Biochemist: The target is the thioredoxin domain of the chloroplast thioredoxin-like protein HCF164 from rice: SSASQDAGNPTFPNKDLSRRIALASTIGAVGLFAYQRLDFGGVSLKDLAANATPYEEALSNGKPTVVEFYADWCEVCRELAPDVYKVEQQYKDRVNFVMLNVDNTKWEQELDEFGVEGIPHFAFLDKEGNEEGNVVGRLPKQYFLDNVVALAS

The starting binder is a nanobody: EVQLVESGGGLVQPGGSLRLSCAASGFTFGLPPMYWVRQAPGKGLEWVSEISHDGSTTKYPQSVRGRFTISRDNAKNTLYLQMNSLRPEDTAVYYCAKPGYDYQGPGTIPDDDVRGQGTLVTVSS

Predicted structure:
Amino acid sequence: SSASQDAGNPTFPNKDLSRRIALASTIGAVGLFAYQRLDFGGVSLKDLAANATPYEEALSNGKPTVVEFYADWCEVCRELAPDVYKVEQQYKDRVNFVMLNVDNTKWEQELDEFGVEGIPHFAFLDKEGNEEGNVVGRLPKQYFLDNVVALAS
Amino acid sequence: EVQLVESGGGLVQPGGSLRLSCAASGFTFGLPPMYWVRQAPGKGLEWVSEISHDGSTTKYPQSVRGRFTISRDNAKNTLYLQMNSLRPEDTAVYYCAKPGYDYQGPGTIPDDDVRGQGTLVTVSS
């Protein structure tokens, strides 16, 4: 059918809704604009790593933790970074997001302990630091999200 | 300390074969892709071949496809390049390389990769 019901000024006759939209529009427009600029600017692997929680802090603050083993040369790590970032922004208050660079020799023991044989390698740790599971390689965003949701519960 | 040591170069007639080796140490060899680059006299670096971390994917430019085969042995921390049907145009110093910070995938040569000293291959009558 034609455009009779899909106009940008639809018959949403609820005046309360119109007033809520108007009030929220001022705050929402600013927030939406800022949010869109963050998404539009893109999130690089370096940006994600720079904002990550330090490993030692994550182990001591009582929150469950997602540990990502990555490298600067890792194409899949770069490909996933925007999706990881979106999930991180949603769950950062409840879950630590830690990134350990596999080229940094400081983490050699962790590479062995977590059994890292390919990257990206995501380990999911509970509040006590016990590993509940891991995922290696390219993965769908929804699969990563599902694991973070389970960890946050 | 990352160290890469190439060997196996030499003088060979056109149509001949050589196998290059690269001994690696100072990093977890089985995690990065590895690649070969070469530099012919008076020319810049040319990407020659690349292999994924587990050996499952190999890539080649058209100039060497079908003649060169890259392989790796992660248990021995060693990268190989089998070069067959060699041509005078293959004359170059060949370098084994580990990707650095600026790596952008197969076919790229990042400015900050780590390379060994190279091994000279000369193909001449």

Where do they meet?

Structural biologist: On target loops and neighbouring helices. Numbering runs sequentially along each chain, without an antibody scheme. The binder's P32 and P33 in CDR1, and P99 and Y103 in CDR3, gather around target W73. Binder L31 lies against target V102, E117 and G118, while binder K98 pairs with target D103. All structures and outcomes here are computed predictions, not measurements.

Biochemist: Take that binder as the parent, replaced whenever a variant does better. Does D102->T/Y103->W make the association less stable?

Structural biologist: Yes, it is predicted to be far less stable. In the parent's CDR3, D102 has no steady contact, but Y103 rests on target W73 and makes a backbone hydrogen bond to target R78. The variant cannot be placed reliably. Tryptophan may be too bulky there, though either substitution could be responsible.

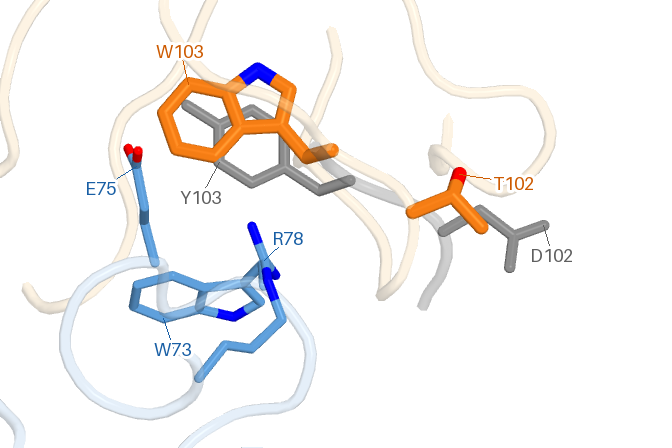
D102->T/Y103->W near target W73, E75 and R78, with old side chains gray, new ones orange and target residues blue. The close-ups each come from a single predicted structure, whose polar contacts are dashed; a bond that most other predictions lack is treated as absent in the text.

Biochemist: Does binding rise after Y101->L/G105->D?

Structural biologist: No, predicted binding falls steeply. In CDR3, Y101 lies against target D72 and G105 grazes target E75; afterwards, no dependable binding mode emerges. Aspartate might be repelled by that glutamate, but I can't separate this from losing the tyrosine ring.

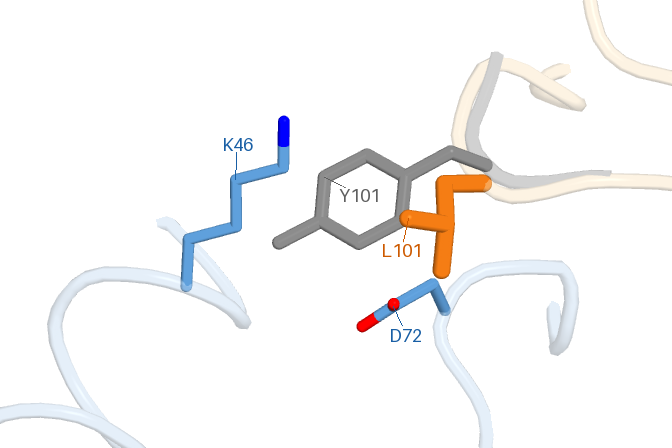
Y101->L, overlaid on the parent's pose, with target K46 and D72.

Biochemist: Is the interaction likely to be reinforced by P99->W?

Structural biologist: No, the prediction has it severely undermined. The compact P99 of CDR3 nestles against target W73, and with tryptophan the binder's position becomes uncertain. A large ring may not fit, or the loop may need proline's rigidity.

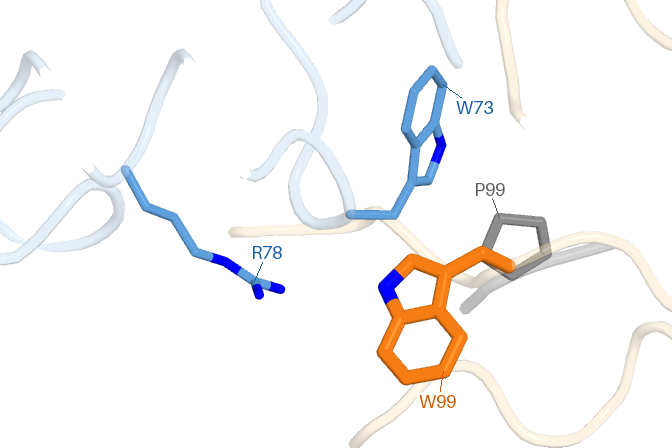
P99->W, overlaid on the parent's pose, with target W73 and R78.

Biochemist: What's your best estimate: does Y101->P/P106->L strengthen, weaken or preserve binding?

Structural biologist: Strengthens, by this computed estimate, so this becomes the parent. Within CDR3, P101 packs against target D72 as the tyrosine did, while position 106 loses its faint touch on target E75. The pose also shifts. Moving a proline may reshape the loop favorably, but the contacts don't explain the gain or single out either substitution.

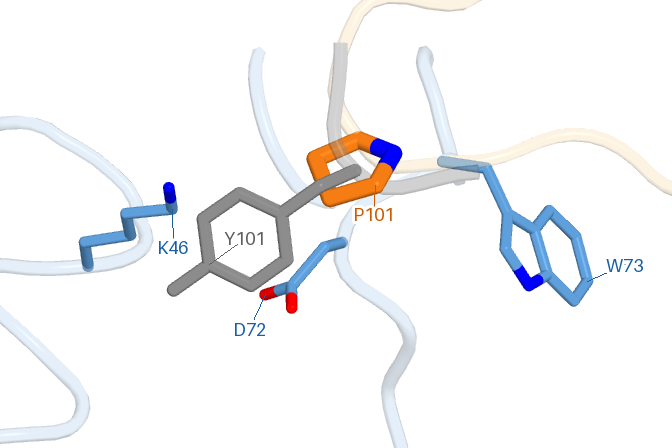
Y101->P with target K46, D72 and W73.

Biochemist: Would G100->K/Q104->Y strengthen the binder's grip?

Structural biologist: No, it greatly weakens the modelled grip. These CDR3 residues only brush the target, G100 at W73 and Q104 at R78, yet the variant finds no convincing position. Larger side chains may crowd the loop, or its turn may require glycine.

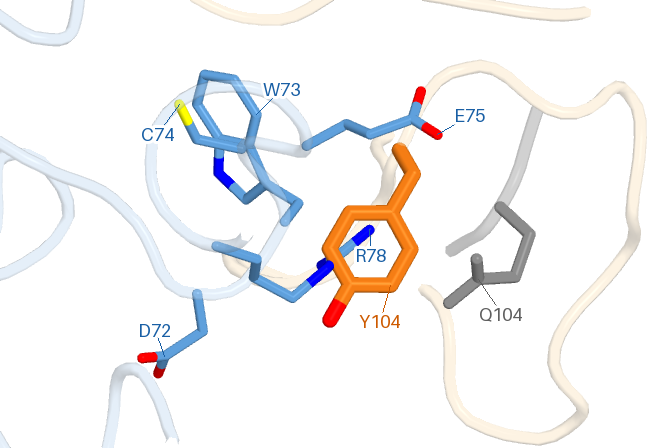
Q104->Y, overlaid on the parent's pose, with target W73, E75 and R78.

Biochemist: L31->Q/K98->R: keep or toss?

Structural biologist: Toss; predicted binding is far worse. L31 in CDR1 provides nonpolar packing by target V102, and K98 in CDR3 forms the salt bridge to target D103. The variant has no trustworthy pose. Glutamine brings polarity, and arginine keeps the charge but changes its geometry; either might disturb the fit.

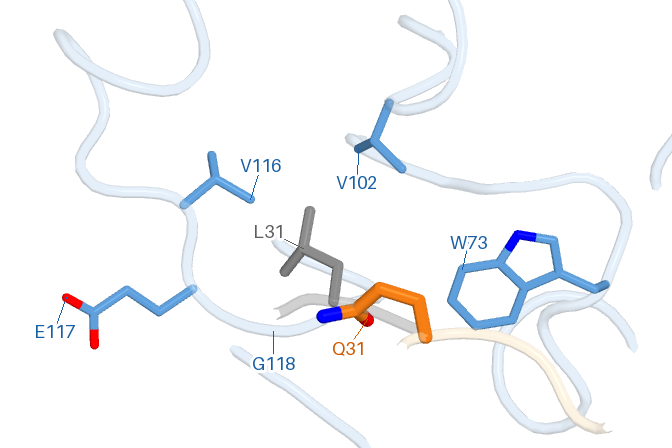
L31->Q with target W73, V102, V116, E117 and G118.

Biochemist: Does P101->E/Y103->F make the association less stable?

Structural biologist: Yes, computed stability drops. In CDR3, E101 still meets target D72 and adds a salt bridge to target K46. F103 retains the packing with target W73 and the backbone bond to target R78. Those contacts don't explain the loss. Possible costs are placing one acid beside another, loosening the backbone, or removing the tyrosine hydroxyl.

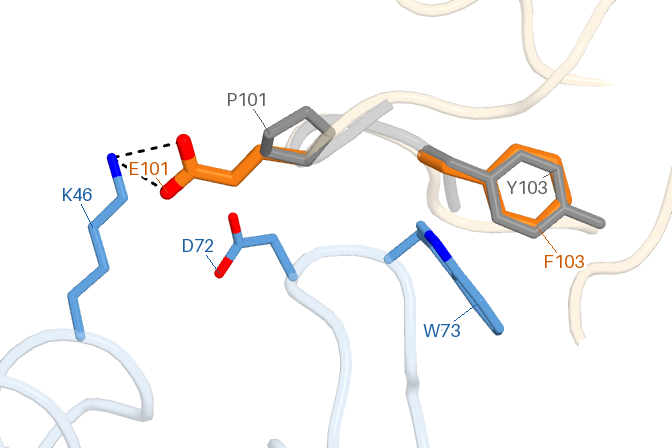
P101->E/Y103->F with target K46, D72 and W73.

Biochemist: Tell me whether binding rises after L31->T/P99->V.

Structural biologist: No, it is expected to fall sharply. This alters both the CDR1 contact with target V102 and the CDR3 contact with target W73, leaving no well-defined complex. Both replacements branch close to the backbone and may fill these spaces poorly, though their separate effects are unknown.

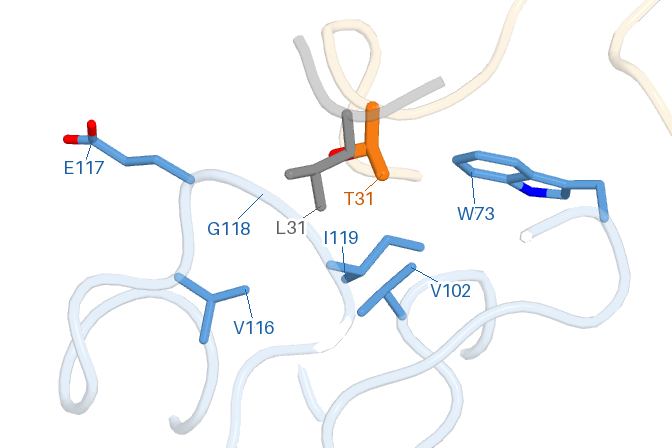
L31->T with target W73, V102, V116 and E117.

Biochemist: Is G30->R likely to reinforce the interaction?

Structural biologist: Yes, it is predicted to, and this variant is the new parent. G30 in CDR1 has no lasting contact. Arginine packs against target E117, forms a salt bridge with it, and hydrogen-bonds to the backbone of target V116. Binder T28 and L31 also gain contact with target L111. A long, positive side chain seems well suited to this acidic edge.

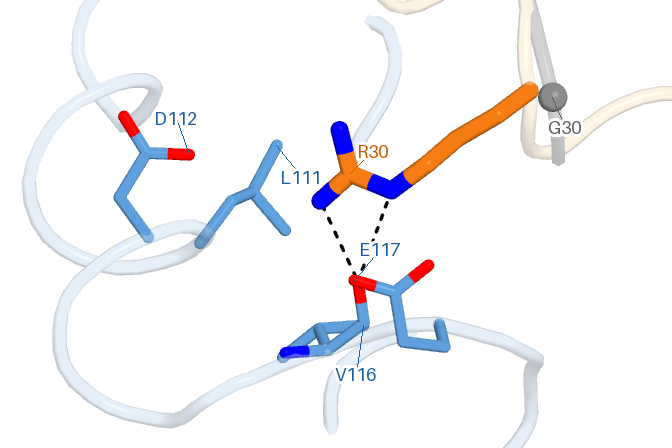
G30->R with target L111, D112, V116 and E117.

Biochemist: Would you estimate that K98->G/Y103->A strengthens, weakens or preserves binding?

Structural biologist: Weakens it greatly, by this prediction. CDR3 gives up both the charge that pairs with target D103 and the ring against target W73, and no reliable arrangement remains. Both losses plausibly matter, but I can't apportion them.

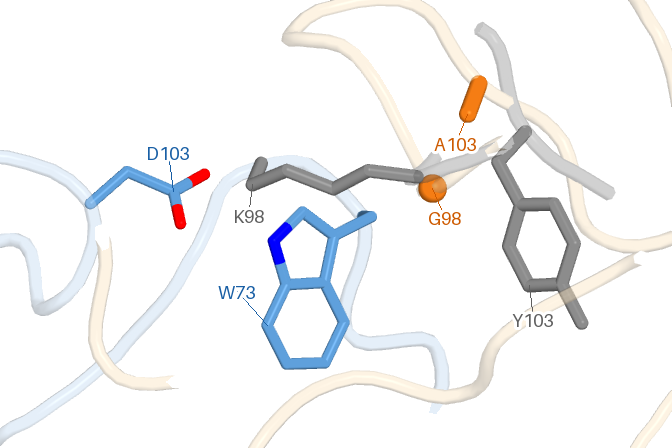
K98->G/Y103->A, overlaid on the parent's pose, with target W73 and D103.

Biochemist: Would P33->S tighten the grip on the target?

Structural biologist: No, the predicted grip is much weaker. P33 in CDR1 sits against target W73, and this single substitution leaves the docking uncertain. Proline rings stack well on aromatic faces; small, polar serine probably supplies neither that surface nor the same backbone restraint.

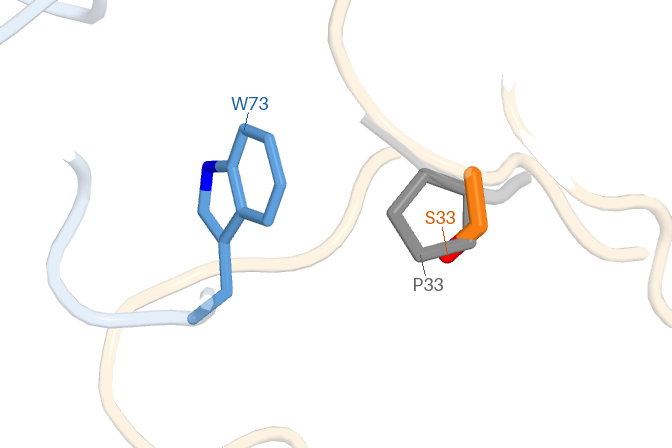
P33->S with target W73.

Biochemist: L31->F: keep or toss, binding-wise?

Structural biologist: Toss; modelled binding worsens. In CDR1, L31 now contacts target V102, L111, V116 and E117. Phenylalanine keeps these and reaches target W73 and I119, while binder T28 gains a hydrogen bond to the backbone of target V102. Added contacts evidently don't guarantee improvement; perhaps the rigid ring fits less comfortably than leucine.

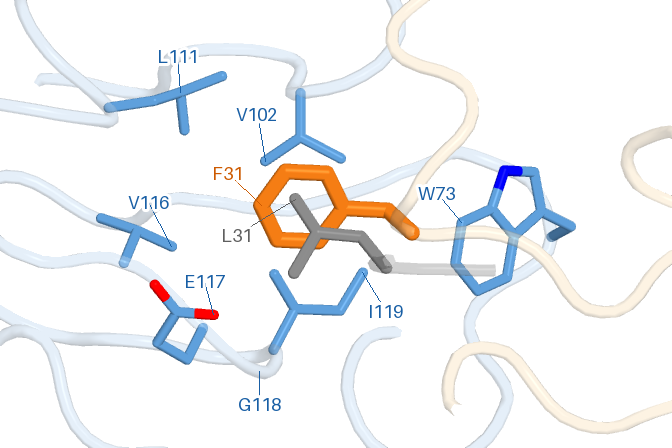
L31->F with target W73, V102, L111, V116, E117 and I119.

Biochemist: Does G26->Q/G100->M destabilize the association?

Structural biologist: Yes, severely, in the prediction. G26 in CDR1 skims target T105, and G100 in CDR3 skims target W73. The variant's placement is too uncertain to read new contacts. Either glycine may permit a backbone shape or close approach that a larger residue prevents.

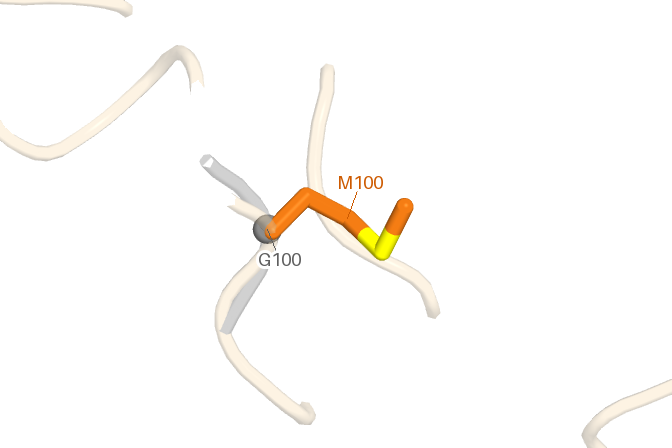
G100->M, overlaid on the parent's pose, with no target residue near enough to draw.

Biochemist: Does binding rise with L106->P/D111->E?

Structural biologist: Yes, predicted binding rises, and both substitutions carry forward, returning 106 to its starting proline. Neither CDR3 position contacts the target steadily, before or after. However, new backbone hydrogen bonds link binder P101 to target R78 and binder G105 to target E75. That suggests an indirect effect on loop shape, from either substitution or both.

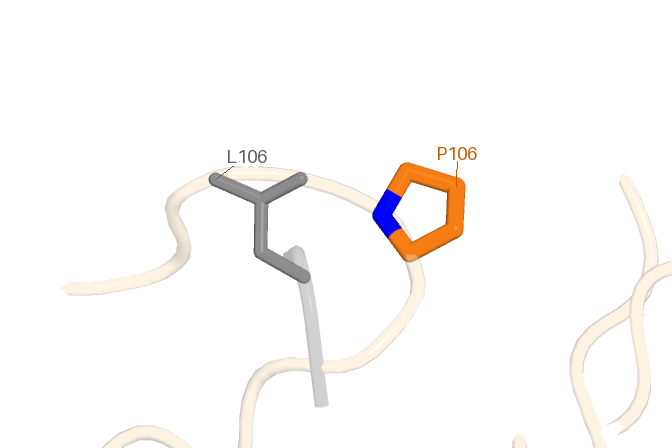
L106->P, with no target residue near enough to draw.

Biochemist: Is the interaction likely to be reinforced by F27->Y/L31->I?

Structural biologist: No, likely undermined, as modelled. In CDR1, either ring at 27 only grazes target T105. Isoleucine at 31 picks up target W73 and I119 but loses target L111. Further off, binder Y103 leaves target W73, and binder G105 loses its bond to target E75. Isoleucine's different branching may nudge the interface, though Y27 could contribute.

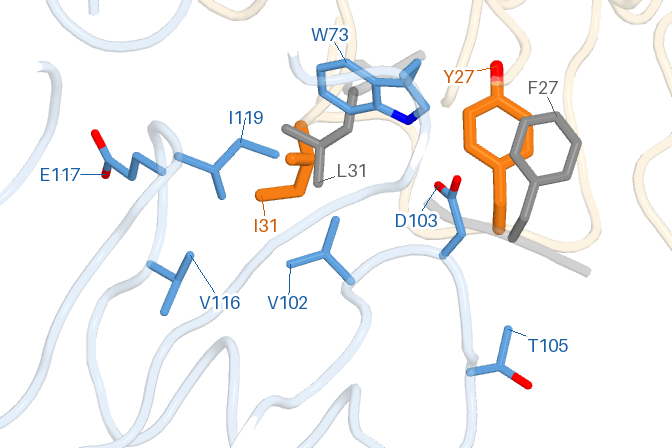
F27->Y/L31->I with target W73, V102, T105, V116 and I119.

Biochemist: Which design ranks best overall?

Structural biologist: The one carrying G30->R/Y101->P/D111->E, predicted to bind far better than the start and with a confidently modelled interface: EVQLVESGGGLVQPGGSLRLSCAASGFTFRLPPMYWVRQAPGKGLEWVSEISHDGSTTKYPQSVRGRFTISRDNAKNTLYLQMNSLRPEDTAVYYCAKPGPDYQGPGTIPEDDVRGQGTLVTVSS

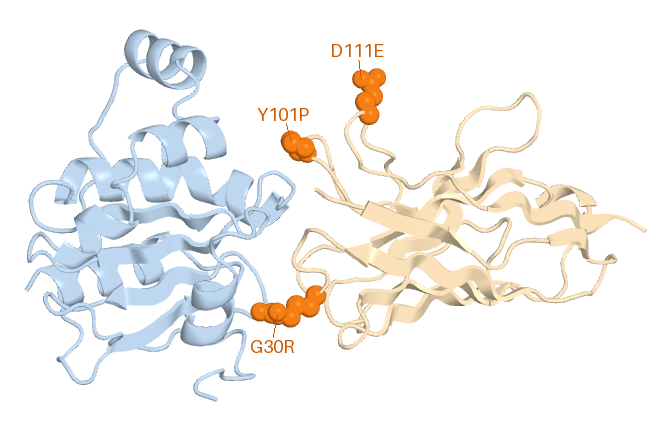
The whole final complex, target pale blue and binder pale orange, with side chains that differ from the start as orange spheres.

Biochemist: So what does this target want from a binder?

Structural biologist: The predictions favor rings around target W73: binder prolines at 32, 33 and 99, with tyrosine at 103. At binder 31 they favor leucine, against target V102, L111 and V116. Positive side chains suit the surrounding acids. Binder K98 pairs with target D103, while binder R30 bonds to the backbone of target V116 and, in the final complex, pairs with target D112 rather than E117.

They also favor a CDR3 with P101, P106 and E111, shaped to make backbone hydrogen bonds with target E75 and R78. In the binder, they argue against large aromatics at 31 or 99 and serine at 33. Variants replacing K98, G100 or Y103 all fare worse too, although that evidence comes only from paired substitutions.